The target was a bacterial hydrogenase maturation protease, a member of the enzyme family that trims the large subunit of hydrogenases during their assembly. The binder was a minibinder of 87 residues. All structures here were modelled, and whether a substitution strengthened, weakened or preserved binding was likewise judged by computation, not by experiment.

Target sequence: MTANNKKILLLGFGNPARADDGLGPAVADSIETKNLPDVVVEADYQLTVEDSAQITEYDIVIFADASANGPEPFSFEPLNARQEGSFSSHSVEPAQVMALAEKLFGSKAKAFMLGVRGYEFNRFDAGLSEKAKANMEKAVDFIADLLKTKNFNKLNKEIACF
Starting binder sequence: SERERRRIRRIRRLARIAYRNLKRDLEEDGDSDEELRELDEAYRRFLRTAEENPRNLRVIQRAFRIFLEKLFPLFIRLEERRRRRRQ

This is the structural model for those sequences.
């Protein structure tokens, strides 16, 4: 086995029945069809605290979600670079999952957030808006290339020039 | 099966690690007596379930999920107190 055998989790989350809130799962589905080695893909409606235990099995975690107000077509950043606190006791966010994994389980996984710009979130209907779909396709191309080359150290260095 | 036995051992180890780490942090924080009681009770319930169902992966996975769900609010409250002290 080679030294480049990193295990990667891509976790897309959101509600496919709520228009562009389905962007996270849609990214996950698209990446899963590519059958990339050493990449595990999961799609869920929302994150849970149990995800923090699963994180311990991976070296890299990519969270994929819709972004209502983020950059077009998408953003991709290390998680925790500029995290502001969230104070929800009943919902779980990516930063909290990683904090639990790190502090309670000793995980050293590196995490990234893919936010795909969406536009329609109030429609009770499956199906991405046309602009969201175009943004997703660009995000999928970017992520697929990143996952094939596994060049995360370059991105980490660019973000961590603090 | 042997795969199930390994998974059960992993879950029990993760529960023990999470318990010890959060307990240590709560003890170091001070003024956490109620949270320590809640954590001890949640862990004891997990251990009881695992002991009563030692080969049932599905039951142990569910017990572990319940344990983590009780643990999460304690962790969030602790992290909020630590953040406020740094400010």
């Amino acid at each position: 086995m080679t030294a480049n055998n990193k295990k990667i989790l891509l976790l897309g989350f959101g509600n496919p029945a709520r228009a562009d809130d389905g962007l996270g799962p849609a990214v996950a589905d698209s990446i899963e069809t590519k059958n990339l080695p050493d990449v595990v893909v999961e799609a869920d409606y929302q994150l849970t605290v149990e995800d923090s235990a699963q994180i311990t099995e991976y070296d890299i975690v990519i969270f994929a979600d819709a972004s209502a107000n983020g950059p077009e077509p998408f953003s991709f950043e290390p998680l925790n670079a500029r995290q502001e606190g969230s104070f929800s006791s009943h919902s779980v966010e990516p930063a909290q999952v990683m904090a639990l994994a790190e502090k309670l389980f000793g995980s050293k996984a590196k995490a990234f957030m893919l936010g795909v710009r969406g536009y329609e979130f109030n429609r009770f209907d499956a199906g991405l808006s046309e602009k969201a779909k175009a943004n997703m396709e660009k995000a999928v191309d970017f992520i697929a290339d990143l996952l094939k080359t596994k060049n995360f150290n370059k991105l980490n260095k660019e973000i961590a020039c603090f | 099966s042997e795969r199930e036995r390994r998974r059960i051992r992993r879950i029990r180890r993760l529960a023990r690690i999470a318990y010890r780490n959060l307990k240590r942090d709560l003890e170091e924080d001070g003024d956490s007596d109620e949270e320590l009681r809640e954590l001890d009770e949640a862990y004891r319930r997990f251990l009881r379930t695992a002991e009563e169902n030692p080969r049932n992966l599905r039951v142990i996975q569910r017990a572990f999920r319940i344990f983590l769900e009780k643990l999460f609010p304690l962790f969030i409250r602790l992290e909020e107190r630590r953040r406020r002290r740094r400010q």

In the starting model, the binder laid its first and third helices against two target helices, one carrying Val49 to Glu57 and the other Gln96 to Phe105, with the loop residues Glu84, Phe87 and Val92 at the edge. From the binder's third helix, Phe64, Leu68, Leu71, Phe72 and Phe75 formed a greasy stripe over Val49, Ala53, Val92, Ala99, Leu100, Lys103, Leu104 and Phe105. From its first helix, Leu14 and Ala18 met Phe105, and Asn21 hydrogen-bonded to the backbone of Leu104. Charged pairs flanked this core: binder Arg7 and Arg10 with target Glu57, and binder Arg65 with target Glu50. Arg10 also hydrogen-bonded to Thr56, while Glu80 and Arg83 lay against Phe87. This design was the first current lead.

Trial 1 placed tryptophan in place of Leu14, on the first helix. Binding affinity following this substitution was predicted to be about unchanged, and the starting design stayed the current lead. Leu14 had rested on target Phe105; Trp14 lay instead against Ala53, Gln54 and Glu57. Binder Leu68 gained contact with Glu50, but Arg10 lost its hydrogen bond to Thr56. The larger aromatic surface probably only exchanged one set of contacts for another.

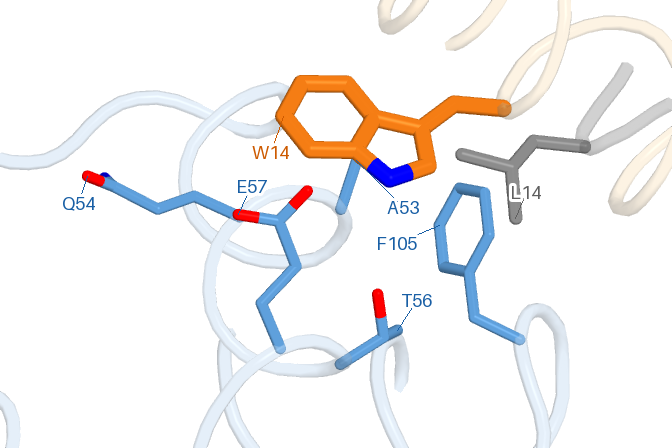
Tryptophan in place of Leu14 (new side chain orange, old one gray), with target residues Ala53, Gln54, Thr56, Glu57 and Phe105 in blue. Only one of the repeated predictions is pictured each time, with dashes for its possible hydrogen bonds; the discussion ignores those that don't recur across predictions.

Trial 2 combined lysine in place of Arg10 with lysine in place of Ala18, both on the first helix. The binder with this pair was predicted to underperform the current lead by a wide margin, and it was not carried forward. Arg10 had bridged to Glu57 and hydrogen-bonded to Thr56, while Ala18 had sat on Phe105. The model gave no dependable placement for the variant, so its contacts could not be read. A charged lysine beside Phe105 would be expected to suit that surface poorly, but the two substitutions were not separated.

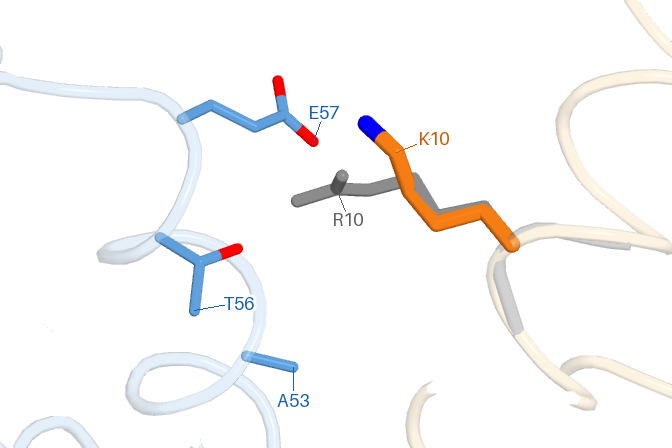
Lysine in place of Arg10, laid onto the earlier design's pose, near target residues Ala53, Thr56 and Glu57.

Trial 3 put arginine in place of Phe72, in the middle of the third helix. Checked in silico, it looked like a downgrade, and the current lead stood. Phe72 had covered Val49, Val92 and Leu100. Arg72 gave up that packing for a hydrogen bond to the backbone of Ser91. The likely reason is that a charged side chain could not replace nonpolar cover over this patch.

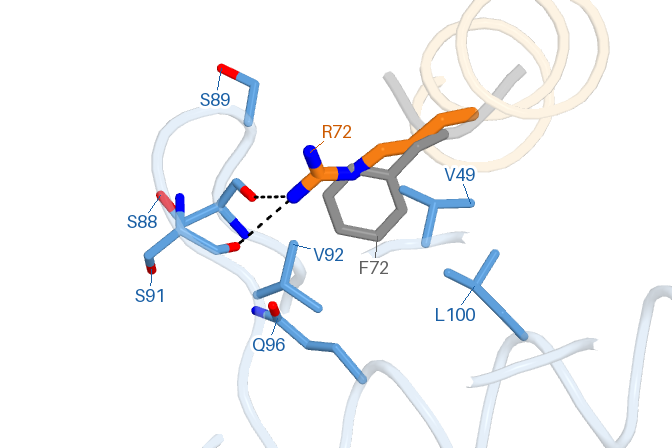
Arginine in place of Phe72, near target residues Val49, Ser88, Ser89, Ser91, Val92, Gln96 and Leu100.

Trial 4 put arginine in place of Phe75, one turn further along the same helix. Predicted binding to the target was examined for this variant, and the result was near parity with the current lead, which was kept. Phe75 had packed on Ala99, Leu100, Lys103 and Leu104; Arg75 kept only Lys103, adding a hydrogen bond to its backbone. The whole pose shifted. Arg7 gained a salt bridge with Glu50, and Ile11 and Leu14 gained packing on Glu50 and Ala53, while the Arg10 bond to Thr56, the Asn21 bond to Leu104 and the Phe64 packing on Phe105 were lost. The new contacts may have offset the losses.

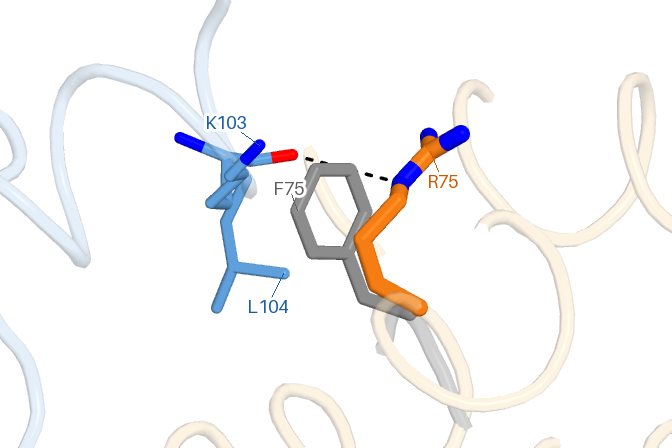
Arginine in place of Phe75, with the old binder laid onto the new pose, near target residues Lys103 and Leu104.

Trial 5 joined phenylalanine in place of Leu14 with leucine in place of Ile76. Binding affinity following this pair was predicted to be lower, so the current lead did not change. Phe14 kept contact with Phe105 and added Ala53, and Leu76 reached Phe87, where Ile76 had only grazed Gln96. Against that, Arg10 lost its bond to Thr56, and Phe72 moved from Val92 towards Phe87. The contacts do not clearly explain the drop, nor show which substitution was responsible.

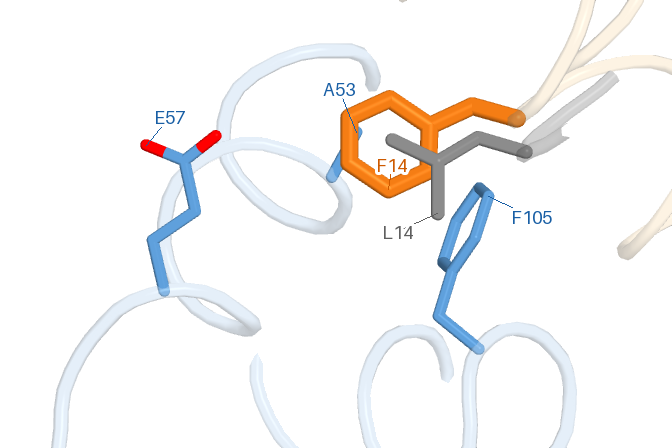
Phenylalanine in place of Leu14, near target residues Ala53, Glu57 and Phe105.

Trial 6 put glutamine in place of Arg83, near the end of the third helix. The binder with this substitution was predicted to match the current lead closely, and the lead was retained. Arg83 had lain against Phe87, whereas Gln83 made only slight contact with Glu84. This edge contact seemingly contributed little.

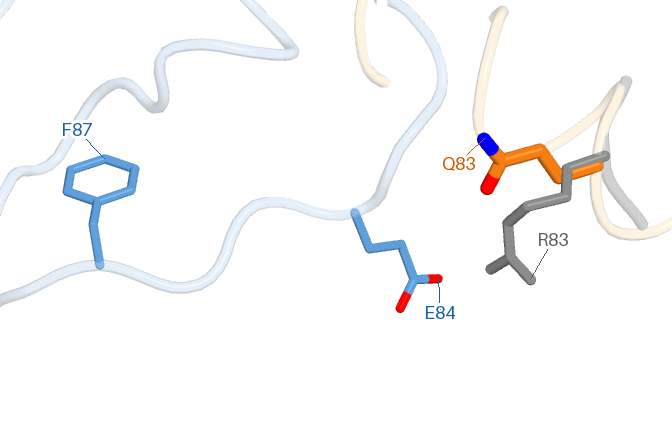
Glutamine in place of Arg83, near target residues Glu84 and Phe87.

Trial 7 paired tyrosine in place of Asn21 with glutamate in place of Arg83. Checked in silico, the pair looked like a severe downgrade, and it was set aside. Asn21 had hydrogen-bonded to the backbone of Leu104, and Arg83 had touched Phe87. No reliable arrangement emerged for the variant. The bulkier tyrosine may have fitted badly where the small asparagine had sat, though the pair leaves the blame undivided.

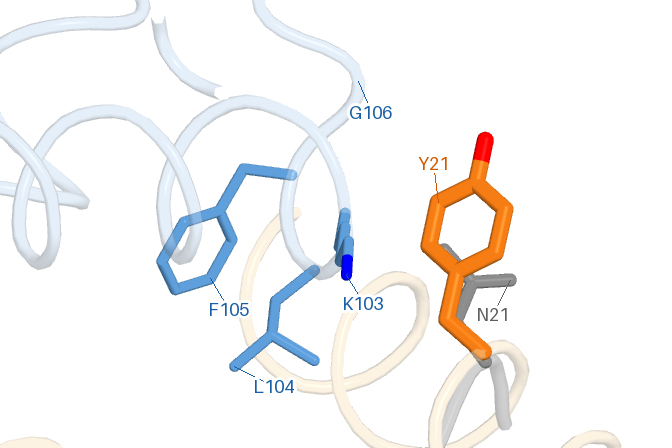
Tyrosine in place of Asn21, near target residues Lys103, Leu104, Phe105 and Gly106.

Trial 8 combined asparagine in place of Phe64 with glutamine in place of Glu80. Predicted binding to the target was examined for this pair, and the result was a loss relative to the current lead, which remained in place. Phe64 had packed on Ala53 and Phe105; Asn64 merely brushed Glu50. Gln80 lost the contact Glu80 had made with Phe87, while Leu68 gained packing on Glu50. Loss of the aromatic cover at position 64 is a plausible cause, but the trial did not isolate it.

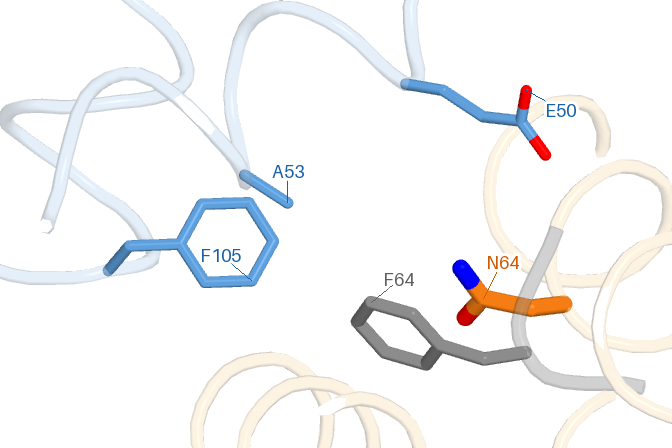
Asparagine in place of Phe64, near target residues Glu50, Ala53 and Phe105.

Trial 9 put leucine in place of Arg13 and phenylalanine in place of Tyr19. Binding affinity following this pair was predicted to be essentially unchanged, and the current lead was kept. Neither position had a steady contact with the target before or after, which fits the flat result.

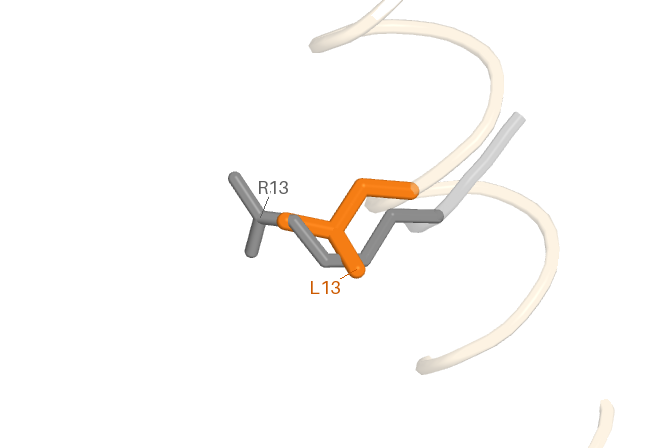
Leucine in place of Arg13, with no target residue close enough to be drawn.

Trial 10 put lysine in place of Arg65, on the third helix. The binder with this substitution was predicted to be about level with the current lead, which was not replaced. Lys65 kept both the packing on Glu50 and the salt bridge to it, although binder Glu69 now brought a like charge near that residue. The preserved positive charge probably accounts for the similar standing.

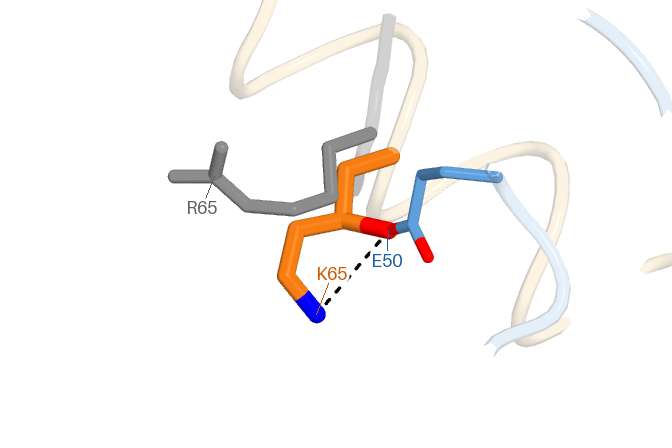
Lysine in place of Arg65, near target residue Glu50.

Trial 11 put tryptophan in place of Glu80. Checked in silico, it looked like a wash, and the current lead stayed as it was. Glu80 had touched Phe87; Trp80 found no steady partner. Elsewhere, Arg10 gained a hydrogen bond to the backbone of Ala53, and Phe72 exchanged Val92 for Phe87. These small gains and losses may have cancelled out.

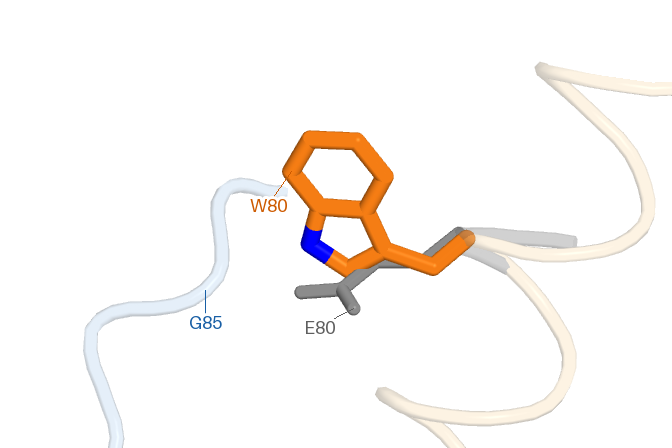
Tryptophan in place of Glu80, with the old binder laid onto the new pose, near target residue Gly85.

Trial 12 put methionine in place of Asp25, towards the end of the first helix. Predicted binding to the target was examined for this variant, and the result was a gain over the current lead; the methionine was carried forward. Asp25 had made no steady contact, while Met25 lightly touched Lys103 and Leu104. Arg10 also gained a hydrogen bond to the backbone of Ala53. A nonpolar side chain probably suited the edge of the Leu104 surface better than a charged one.

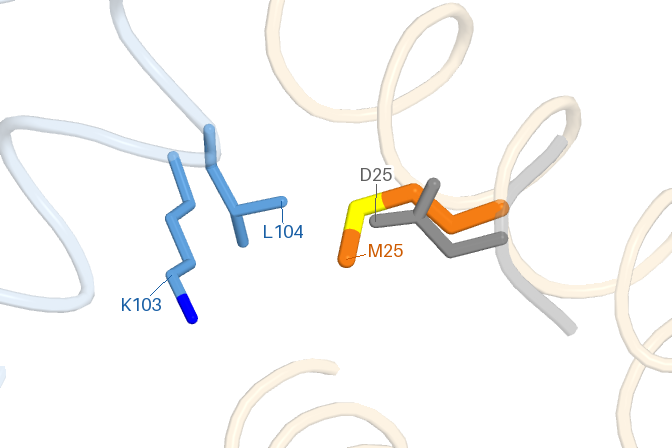
Methionine in place of Asp25, near target residues Lys103 and Leu104.

Trial 13, now built on the Met25 design, put threonine in place of Arg83. Binding affinity following this substitution was predicted to be about unchanged, and the Met25 design remained the current lead. In this lead Arg83 had no steady contact with the target, and Thr83 had none either, so little change was to be expected.

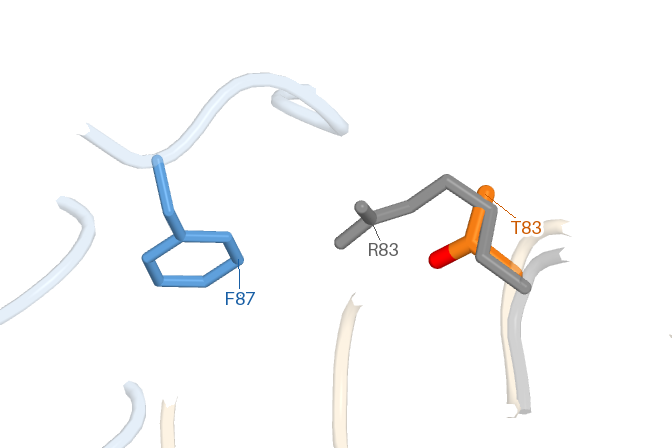
Threonine in place of Arg83, near target residue Phe87.

Trial 14 put tyrosine in place of Phe75. The binder with this substitution was predicted to underperform the current lead, which was kept. Phe75 had packed on Ala99, Leu100, Lys103 and Leu104; Tyr75 held only Leu100 and Lys103. Ile17 gained packing on Phe105, but Glu79 lost its salt bridge with Lys103. The added hydroxyl may have sat poorly in this largely nonpolar spot; the arginine tried there earlier came with a shifted pose and compensating contacts.

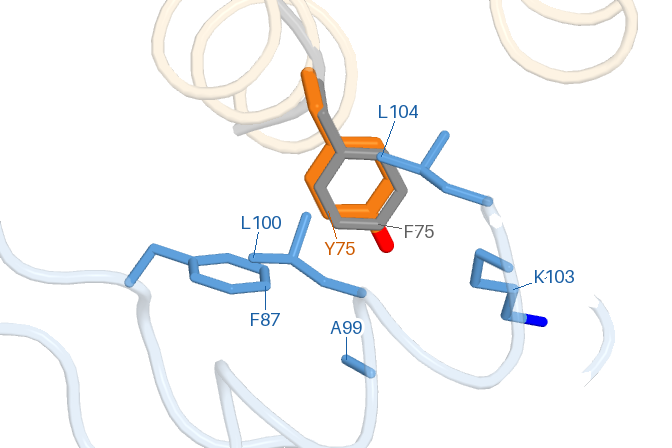
Tyrosine in place of Phe75, near target residues Phe87, Ala99, Leu100, Lys103 and Leu104.

Trial 15 joined serine in place of Leu68 with histidine in place of Phe75. Checked in silico, the pair looked like a heavy downgrade, and the Met25 design stayed the current lead. Leu68 had packed on Val49, and Phe75 on Ala99, Leu100, Lys103 and Leu104. The variant had no trustworthy pose. Two nonpolar side chains had been replaced by polar ones in the core stripe, a likely cause, though their shares cannot be told apart.

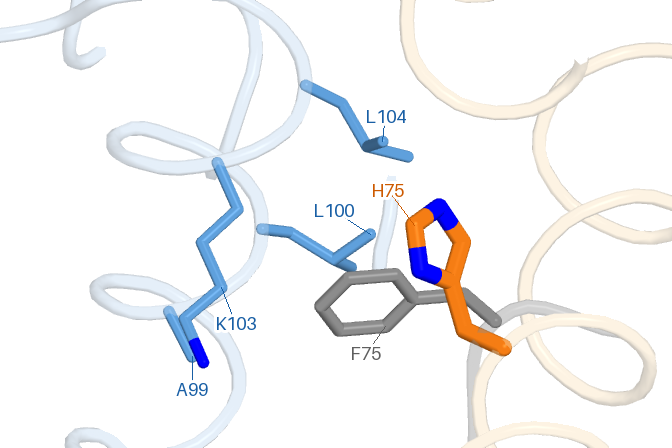
Histidine in place of Phe75, laid onto the earlier design's pose, near target residues Ala99, Leu100, Lys103 and Leu104.

Trial 16 put leucine in place of Ile17 and methionine in place of Leu22, both on the first helix. Predicted binding to the target was examined for this pair, and the result was a gain over the current lead; both substitutions were carried forward. Ile17 had only grazed Leu104 and Phe105, whereas Leu17 packed firmly on Phe105. Met22 kept the Leu104 contact of Leu22. Binder Arg82 came near Lys103, a like charge that evidently did not outweigh the gain. The better packing of Leu17 is the plausible source, but the pair was not split.

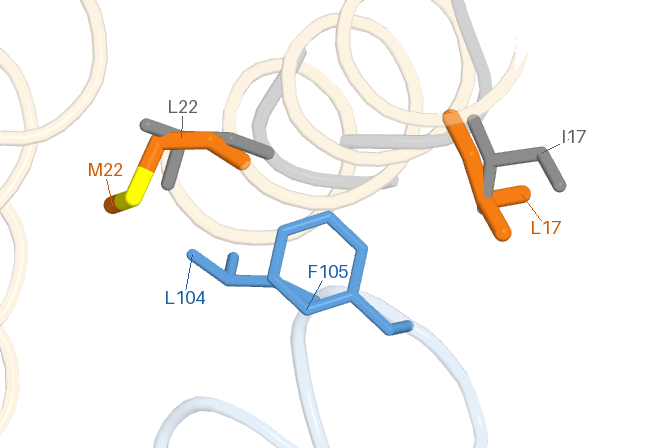
Leucine in place of Ile17 and methionine in place of Leu22, near target residues Leu104 and Phe105.

The best design overall was therefore the one from trial 16, carrying Leu17, Met22 and Met25. It was predicted to bind far better than the starting design.

Final binder sequence: SERERRRIRRIRRLARLAYRNMKRMLEEDGDSDEELRELDEAYRRFLRTAEENPRNLRVIQRAFRIFLEKLFPLFIRLEERRRRRRQ

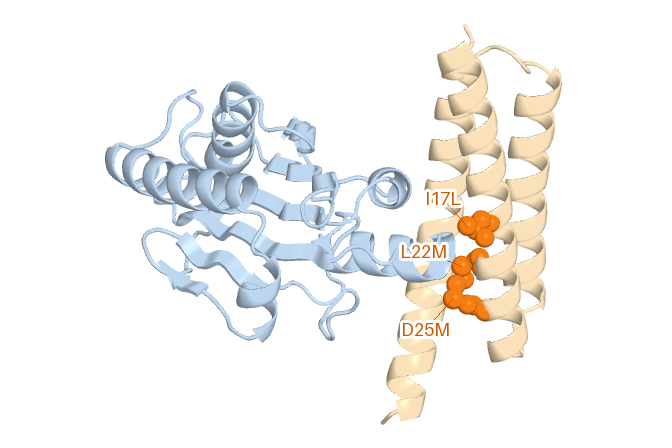
The whole final complex, with the target pale blue, the binder pale orange and the side chains that differ from the start shown as orange spheres.

Taken together, the predictions favored a binder that covers the target's nonpolar helical surface with nonpolar side chains and keeps charge at the rim. On the third helix, Phe72 belonged over Val49, Val92 and Leu100, where arginine cost predicted binding. Phe75 suited Ala99, Leu100 and Lys103; tyrosine was worse there, and arginine held level only in a shifted pose. Phe64 and Leu68 appeared to need to stay nonpolar, although each was changed only alongside another residue. On the first helix, leucine at 14 and 17 served Phe105, and methionine at 22 and 25 served the Leu104 and Lys103 end; of these, only Met25 was shown to help by itself. Position 65 wanted a positive charge facing Glu50, with arginine or lysine serving about equally. Arg10, paired with Glu57, and Asn21, bonded to the Leu104 backbone, are best left alone, since the pairs that altered them fared very badly, though neither was tested singly. Positions 13, 19 and 83 tolerated neutral replacements, but glutamate at 83 appeared only in a failed pair and remains unresolved. The main things to avoid are polar or charged side chains in the central stripe and bulky replacements at the close-fitting Asn21.